Engineer: What surface does the binder cover on this phosphohydrolase from Pseudomonadota? Here are the sequences.

Target: MKQSDMLGMLDFLHQAEQLKDTLRSAHTTQGRKESTAEHTWRLCLMAMLFEREMPEIDHAKLMQMCVIHDLGEAISGDIAAVDQDPSIDKSHQERLDLQTLIAPLNQSMQQHILALWDEYEQAETPEAKVAKGLDKLETLIQHNQGLNPDDFDYEFNLHYGKKYTDQHPLLAAIREIVDQDTAAKVKSTGHR

Starting binder: MTEEEKIRKEQGNALFLLFRAVKAAIKEGNSPELRKIGHALYDIAYKYFDDDNELMNRFDDIPL

The predicted pose of the binder on its target:
């Protein structure tokens, strides 16, 4: 490995540290907002736990896809200004930010990460569909565990993400259990 | 792109703009009726546009 490649990898790792400070709307049980890095960590933990129940999946690819799927959130985070321009969606801006973040890496690694991210966003392959489904499940689990604002919309979460969680039998079965917890939250918060 | 495909894309885009407007209205003043409208718009997208991954990703990117 060339020294320039090692220096580029270190620079990329320095930039990726930003995901530790990129805050999500989900809260931990202690009431602080979770970071994108923490969300990604537990997403990867879930992929590992379910590996043997999905023998048809390329799990090395799935794990890499999960690891990198939110790298594009490091720079812009919540892209409110992009959301105000209907000709530019969040996905387009996220891809541009991803390209900026990986620029210090050699071209082969840049192409590899971009291909994984594009596959994830297109959501056509079995691995991408499973990654999307795991991402939705992790989010729902965290919403049910977290100490959320009093006006949190648990009822919306009975609808959210079903496209991807319903496509794989294991994810659908887990989703049913998670939805029981969501429904209990709807009932206990008096939501109408 | 066929005429039918173009009309369907236009319908999906209009549906998303309505959903985004409802989310913005909820931020200004949350109400049970705004929530019901937002839920209904999401359900319509899921029922009639679930084969459009790009559109459904846009809905999922701005949860209520």
């Amino acid at each position: 490995m060339k020294q320039s490649d090692m220096l580029g990898m270190l620079d990329f790792l320095h930039q990726a540290e930003q995901l530790k400070d990129t805050l999500r709307s989900a809260h931990t049980t202690q009431g602080r907002k979770e970071s994108t890095a923490e969300h990604t960590w537990r997403l990867c933990l879930m992929a590992m736990l379910f590996e043997r129940e999905m023998p048809e999946i390329d799990h090395a690819k799935l794990m890499q896809m999960c690891v990198i799927h939110d790298l594009g959130e490091a720079i812009s985070g919540d892209i409110a200004a992009v959301d105000q321009d209907p000709s530019i969606d969040k996905s387009h801006q996220e891809r541009l930010d991803l390209q900026t973040l990986i620029a210090p890496l050699n071209q082969s690694m840049q192409q590899h990460i971009l291909a994984l991210w594009d596959e994830y966003e297109q959501a056509e392959t079995p691995e991408a569909k499973v990654a999307k489904g795991l991402d939705k499940l992790e989010t729902l689990i965290q919403h049910n565990q977290g100490l959320n604002p009093d006006d949190f919309d648990y009822e919306f979460n009975l609808h959210y993400g079903k496209k991807y969680t319903d496509q794989h039998p294991l994810l659908a079965a887990i989703r049913e259990i998670v939805d029981q917890d969501t429904a209990a939250k709807v009932k206990s918060t008096g939501h109408r | 792109m066929t005429e039918e495909e173009k009309i369907r894309k236009e319908q999906g885009n209009a549906l998303f703009l309505l959903f985004r407007a409802v989310k913005a209205a909820i931020k200004e003043g949350n109400s049970p009726e705004l929530r019901k409208i937002g839920h209904a718009l999401y359900d319509i997208a899921y029922k009639y546009f679930d084969d459009d991954n790009e559109l459904m990703n846009r809905f999922d990117d701005i949860p209520l």

Analyst: It covers a patch of helices and loops where aromatic side chains lie among charged ones. The 64-residue binder sets its second helix against target D153 through D166, including F156, H159 and Y160. Its third helix reaches target E121, K136 and Y164, and its first approaches D83 and F156. All structures and outcomes here are computed from modelled interfaces, not measured. Changes are always in the binder, and each variant is compared with its parent, the best design so far.

Engineer: What does Y46→N/D61→E/L64→V do?

Analyst: It ranks worse. In the parent, Y46 on helix 2 lies against target K162 and K163 and hydrogen-bonds to D166, D61 on helix 3 meets target K90, and the terminal L64 rests on target F156. Shortening Y46 and L64 could cost contact surface, but the variant has no reliable placement, and no single change can be blamed.

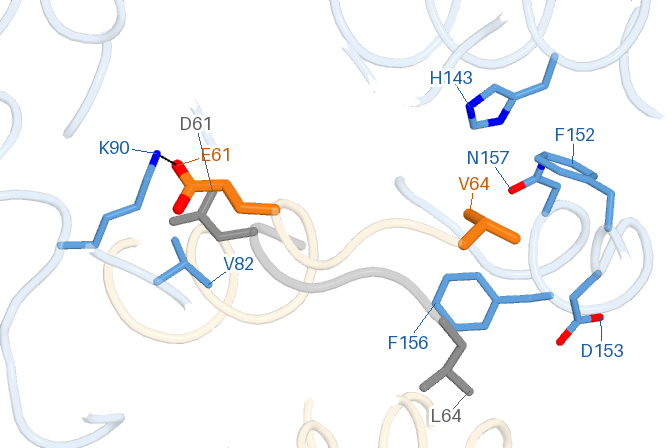
L64→V and D61→E near target F156 and K90, with old side chains gray, new ones orange and target residues blue. In every panel, a dashed line is a polar contact in that particular model; the discussion ignores those that don't recur across predictions.

Engineer: And G38→S, in helix 2?

Analyst: Predicted binding is improved, so this becomes the parent. Glycine makes no lasting contact, while serine just grazes target D153 and F156. Elsewhere, binder K23 meets F156, H39 meets H159, and N30 hydrogen-bonds to the D151 backbone, although the R35 salt bridge to D153 and the P63 contact with F156 go. Serine may steady the helix or subtly reseat it.

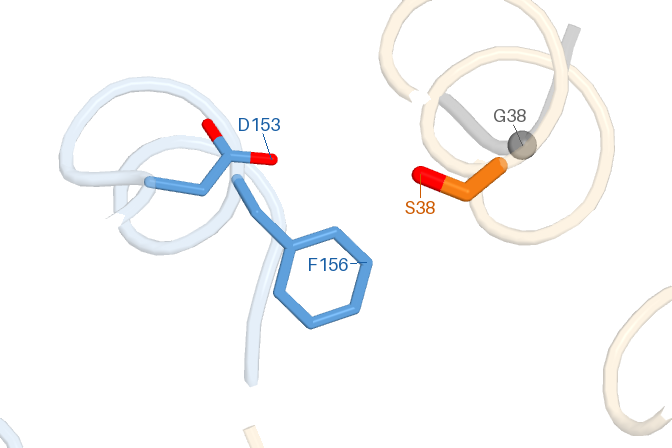
G38→S beside target D153 and F156.

Engineer: How does N57→D, in helix 3, fare?

Analyst: It ranks worse. Asparagine hydrogen-bonds to the target's E121 backbone and to Y164. Aspartate keeps the Y164 bond and gains a salt bridge with K132, but cannot donate to a backbone carbonyl and brings negative charge close to E121. Those costs probably outweigh the new bridge.

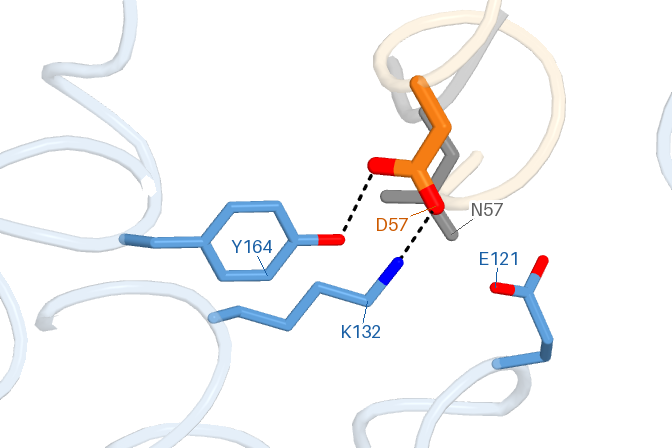
N57→D among target E121, K132 and Y164.

Engineer: What about R20→H/E54→S/L64→N?

Analyst: This ranks far better and is the new parent, with S38 retained. On helix 1, H20 keeps arginine's contact with target P86 and adds a hydrogen bond to the V82 backbone. On helix 3, S54 has no persistent contact but removes a negative charge near target D89. N64 stays against target F152 and F156, as leucine does, while its amide bonds to N157 and the D153 backbone. Each could help, and their shares cannot be separated.

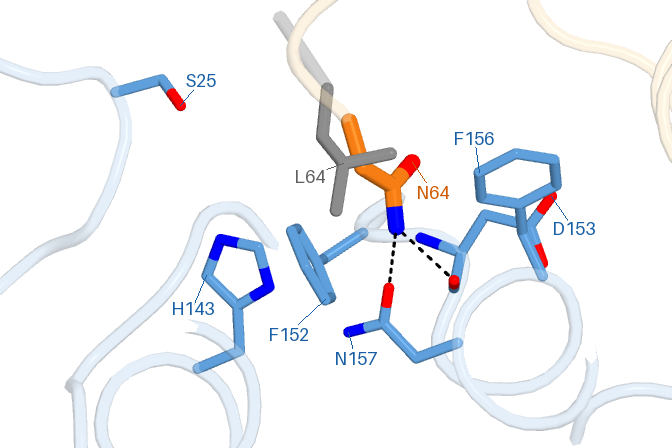
L64→N with target F152, D153, F156 and N157.

Engineer: What happens with K23→V/R35→Y/H39→Y?

Analyst: Predicted binding is sharply reduced. In the parent, K23 on helix 1 brushes target F156. On helix 2, R35 lies against target D153, and H39 bonds to D153 while touching E155, F156 and H159. Tyrosines may suit this acidic edge poorly, but the variant's position is too uncertain to show new contacts.

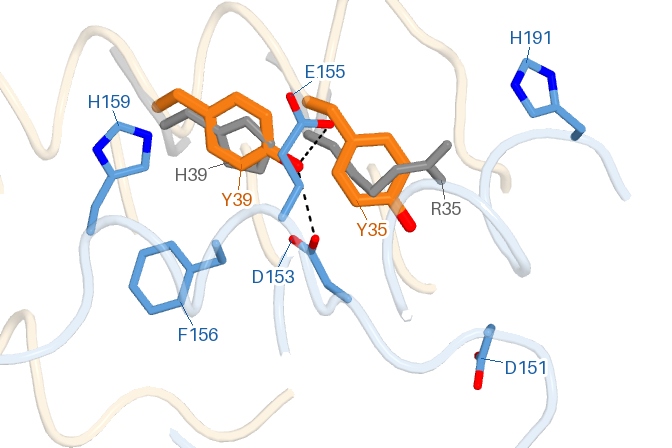
H39→Y and R35→Y near target D153, E155, F156 and H159.

Engineer: And R35→Y alone?

Analyst: It ranks far worse. Tyrosine keeps the contact with target D153 and bonds to the D151 backbone, while binder N30 loses its bond there. Binder H20 even gains bonds to the target's A81 and Q84 backbones. The contacts hardly explain so large a drop; losing a flexible, positive side chain beside the target's aspartates is a plausible cause.

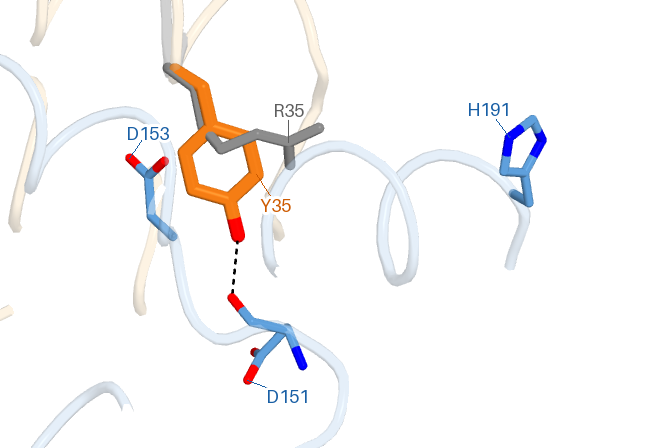
R35→Y beside target D151 and D153.

Engineer: Where does K23→M/N57→D/I62→V land?

Analyst: It ranks far worse than the parent. M23 grazes target V82 instead of F156, and V62, in the tail, gains a contact with V82 that isoleucine lacks. D57 again trades the target E121 backbone bond for a K132 salt bridge and a like charge near E121. Binder D50 also loses its salt bridge to K163. N57→D is unfavorable alone on the earlier parent, so it probably contributes.

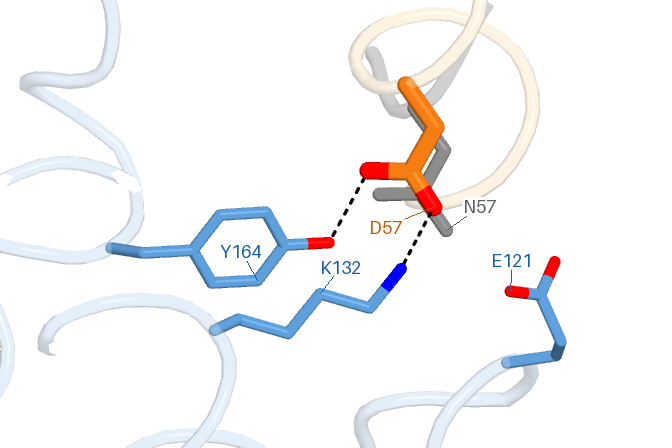
N57→D with target E121, K132 and Y164.

Engineer: What does R35→K/Y48→L/N57→D give?

Analyst: A large reduction in predicted binding, with no dependable arrangement of the complex. The parent's R35 meets target D153, and N57 bonds to target E121 and Y164. Y48 on helix 2 has no regular target contact, so leucine might act through the binder's fold. D57 is again suspect, though not isolated.

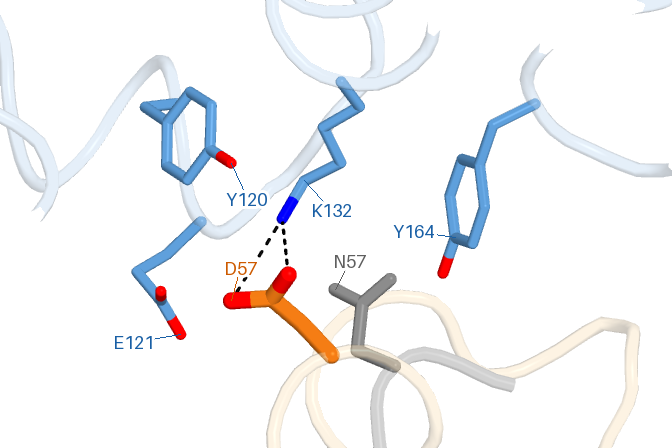
N57→D near target Y120, E121, K132 and Y164.

Engineer: How about N30→D/R35→K/D50→A?

Analyst: That ranks far worse, and where it sits is unclear. Besides R35 against target D153, it alters two loop residues. N30 bonds to the target D151 backbone, and D50 holds target K163 through a salt bridge and a backbone hydrogen bond. Aspartate at 30 may repel D151, and alanine at 50 cannot form the salt bridge.

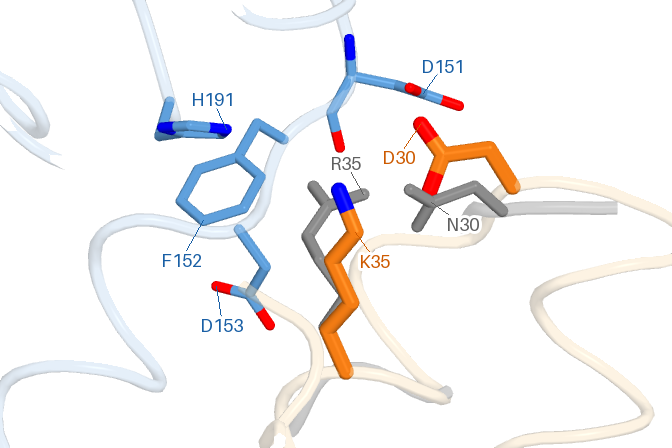
R35→K and N30→D near target D151 and D153, with the variant laid onto the parent's pose.

Engineer: And K23→W/D50→Y/R58→V?

Analyst: Predicted binding is greatly reduced, and no clear docking emerges. Tryptophan adds bulk where K23 only skims target F156. Tyrosine removes the charge pairing D50 with target K163, and valine cannot reproduce the bond from R58, on helix 3, to the target P86 backbone. Any of these could matter.

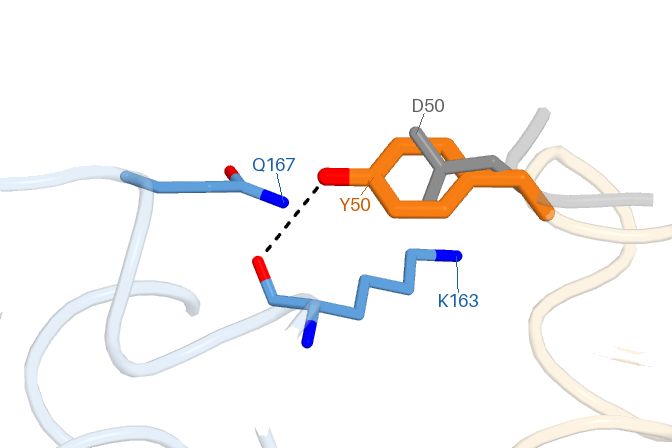
D50→Y near target K163 and Q167.

Engineer: What comes of Y46→D/D60→Y/N64→Y?

Analyst: It ranks far worse, with no trustworthy new contacts to inspect. Aspartate removes the Y46 ring from target K162 and K163 and may repel D166. On helix 3, D60 lies against target Y160 and forms a salt bridge with K136, which tyrosine cannot make. Y64 replaces the small amide that bonds to target D153 and N157. The causes remain entangled.

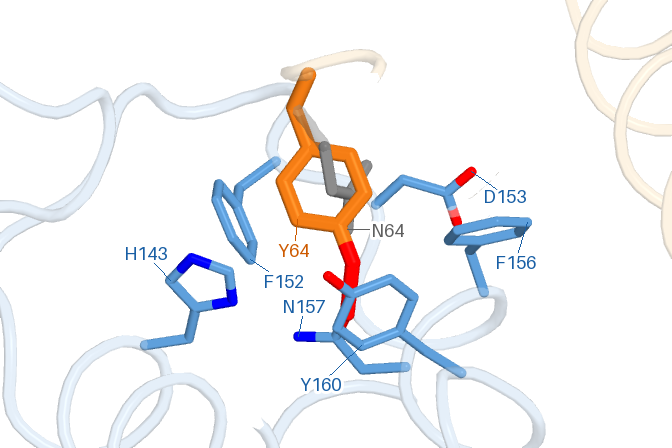
N64→Y with target F152, D153, F156 and N157.

Engineer: What does P63→Y do in the tail?

Analyst: The variant ranks worse. Proline rests on target I79, whereas tyrosine leaves it and only brushes target S25 and F152. The larger ring finds little to lie against, and losing proline's rigidity may loosen the tail beside N64.

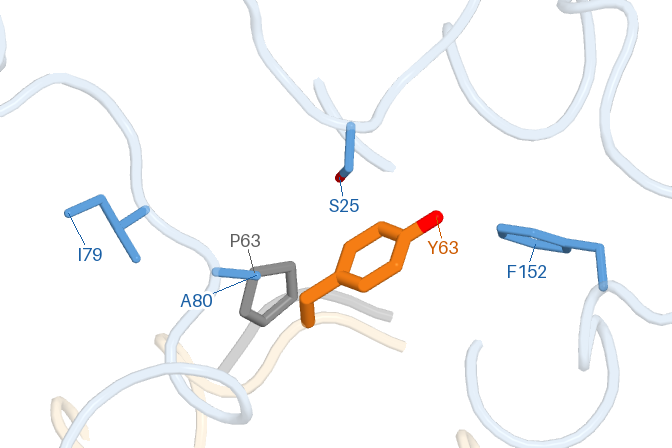
P63→Y among target S25, I79 and F152.

Engineer: How does F19→Y/K23→P/H39→Y compare?

Analyst: Predicted binding is much reduced. On helix 1, F19 sits against target F156, but Y19 only grazes it, and P23 loses lysine's light contact there. Y39 preserves histidine's contacts, including the bond to target D153. Binder K36 gains a salt bridge with E155, while R35 leaves D153 and N30 loses its D151 bond. Proline may distort helix 1, though this variant cannot single it out.

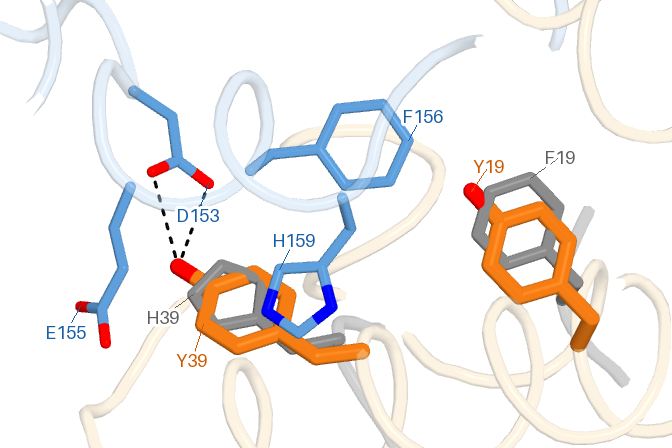
H39→Y and F19→Y with target D153, E155, F156 and H159.

Engineer: And N30→Q/Y46→E/N57→Q?

Analyst: It ranks far worse. Q30 bonds to target D151 itself instead of its backbone. E46 bonds to the target's K162 and K163 backbones but gives up tyrosine's contact along K162 and its bond to D166. Q57 reaches target K132 and abandons E121 and Y164. Binder D50 loses its salt bridge to K163, and M56 its contact there. The replacement bonds apparently do not compensate.

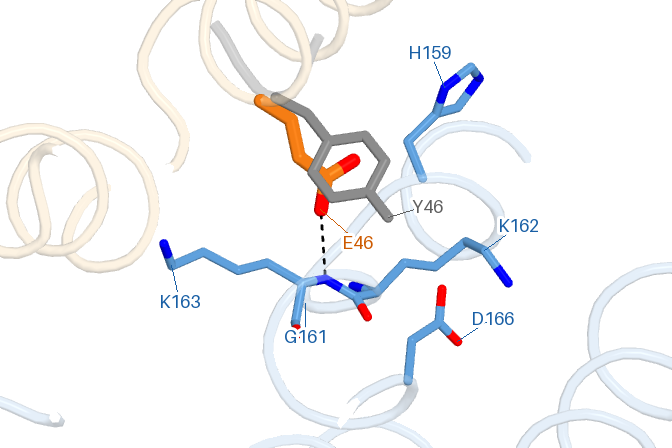
Y46→E beside target K162, K163 and D166.

Engineer: What about N30→E/Y42→D/D43→L?

Analyst: Predicted binding is heavily reduced, and the binder has no well-defined seat. On the parent's helix 2, Y42 lies against target F156, H159 and Y160 and bonds to the G161 backbone, while D43 bonds to H159. Aspartate removes the ring, leucine cannot make that H159 bond, and E30 would bring negative charge toward target D151. All are plausible costs.

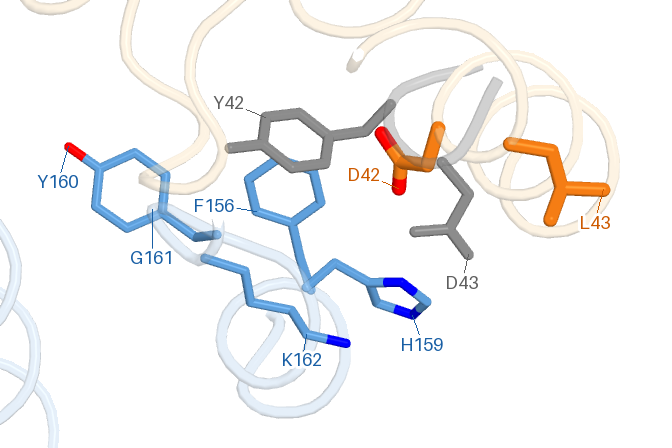
Y42→D and D43→L near target F156, H159, Y160 and G161, with the variant laid onto the parent's pose.

Engineer: What happens with Y42→F?

Analyst: This ranks far worse. The ring still meets target F156, H159 and Y160, but without the hydroxyl the G161 backbone bond disappears. Binder Y46 also loses its bond to D166, H39 its contact with H159, and N53 its bond to the A123 backbone. The hydroxyl seems to position the helix in a way the ring alone cannot.

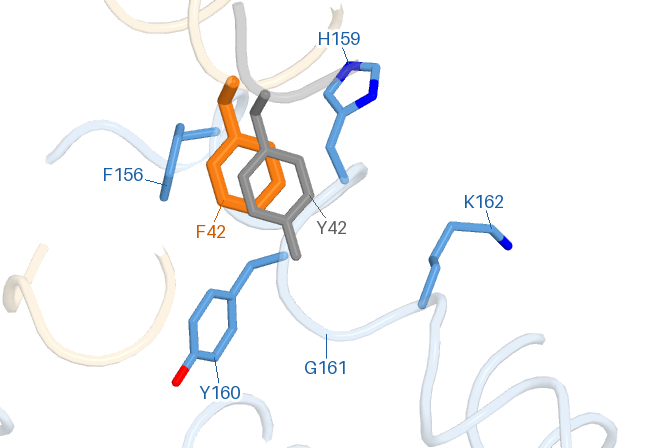
Y42→F with target F156, H159, Y160 and G161.

Engineer: And R35→K by itself?

Analyst: Predicted binding is essentially unchanged, and the parent keeps R35. Lysine stays against target D153 and bonds to the D151 backbone as binder N30 lets go. Tyrosine makes the same exchange and fares far worse, which suggests that positive charge or a slender, flexible shape matters here. The earlier variants containing K35 probably owe their drops to the accompanying changes.

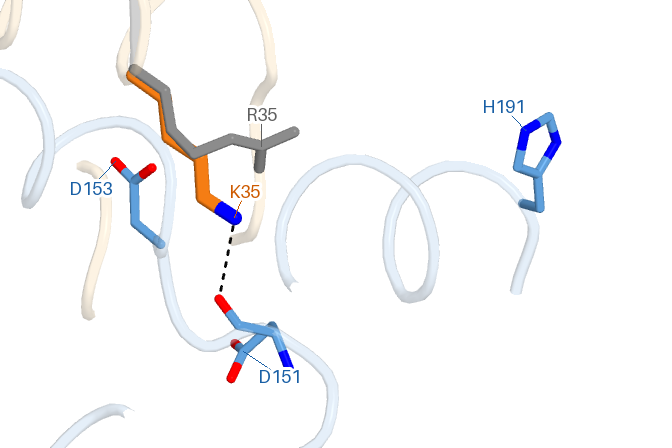
R35→K beside target D151 and D153.

Engineer: How does N57→M fare?

Analyst: It ranks far worse. Methionine touches target E121 but makes neither asparagine's bond to that backbone nor its bond to Y164, and binder N53 loses its A123 bond. Together with the aspartate and glutamine variants, this suggests a site suited to a short, neutral amide.

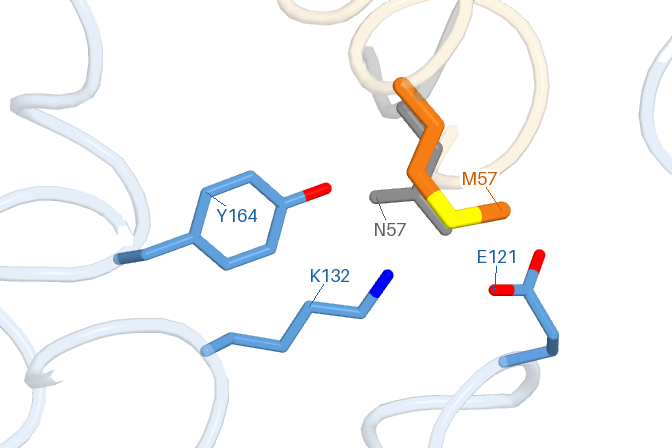
N57→M among target E121, K132 and Y164.

Engineer: Which design is best overall?

Analyst: The one carrying G38→S and R20→H/E54→S/L64→N. It ranks far better than the start, and its interface is predicted with confidence.

Best binder: MTEEEKIRKEQGNALFLLFHAVKAAIKEGNSPELRKISHALYDIAYKYFDDDNSLMNRFDDIPN

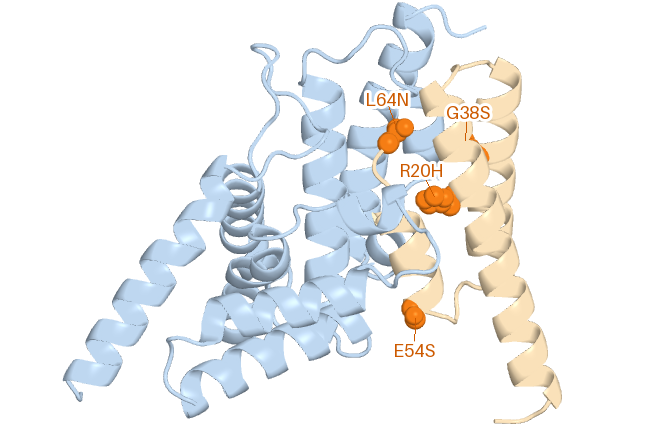
The whole final complex, with the target pale blue, the binder pale orange and side chains that differ from the start as orange spheres.

Engineer: So what does this target want from a binder?

Analyst: The predictions favor rings against its aromatic patch, with precisely placed hydrogen bonds. Single changes support tyrosine at binder position 42, reaching the target G161 backbone, and asparagine at 57, linking target E121 and Y164. They also favor arginine or lysine at 35 near target D153, proline at 63 against target I79, and serine over glycine at 38.

H20, S54 and N64 are favored as a set, adding hydrogen bonds and removing an acid near target D89. With evidence only from combined changes, the predictions also favor keeping binder F19 and H39 against F156, N30 at D151, D43 at H159, Y46 along K162 and K163, and the acids D50 and D60 paired with K163 and K136.

They argue against removing the hydroxyl at 42, putting tyrosine at 35 or 63, and placing an acid or a hydrophobic chain at 57. A new salt bridge or a larger side chain is no assurance of better predicted binding when it displaces a well-placed hydrogen bond.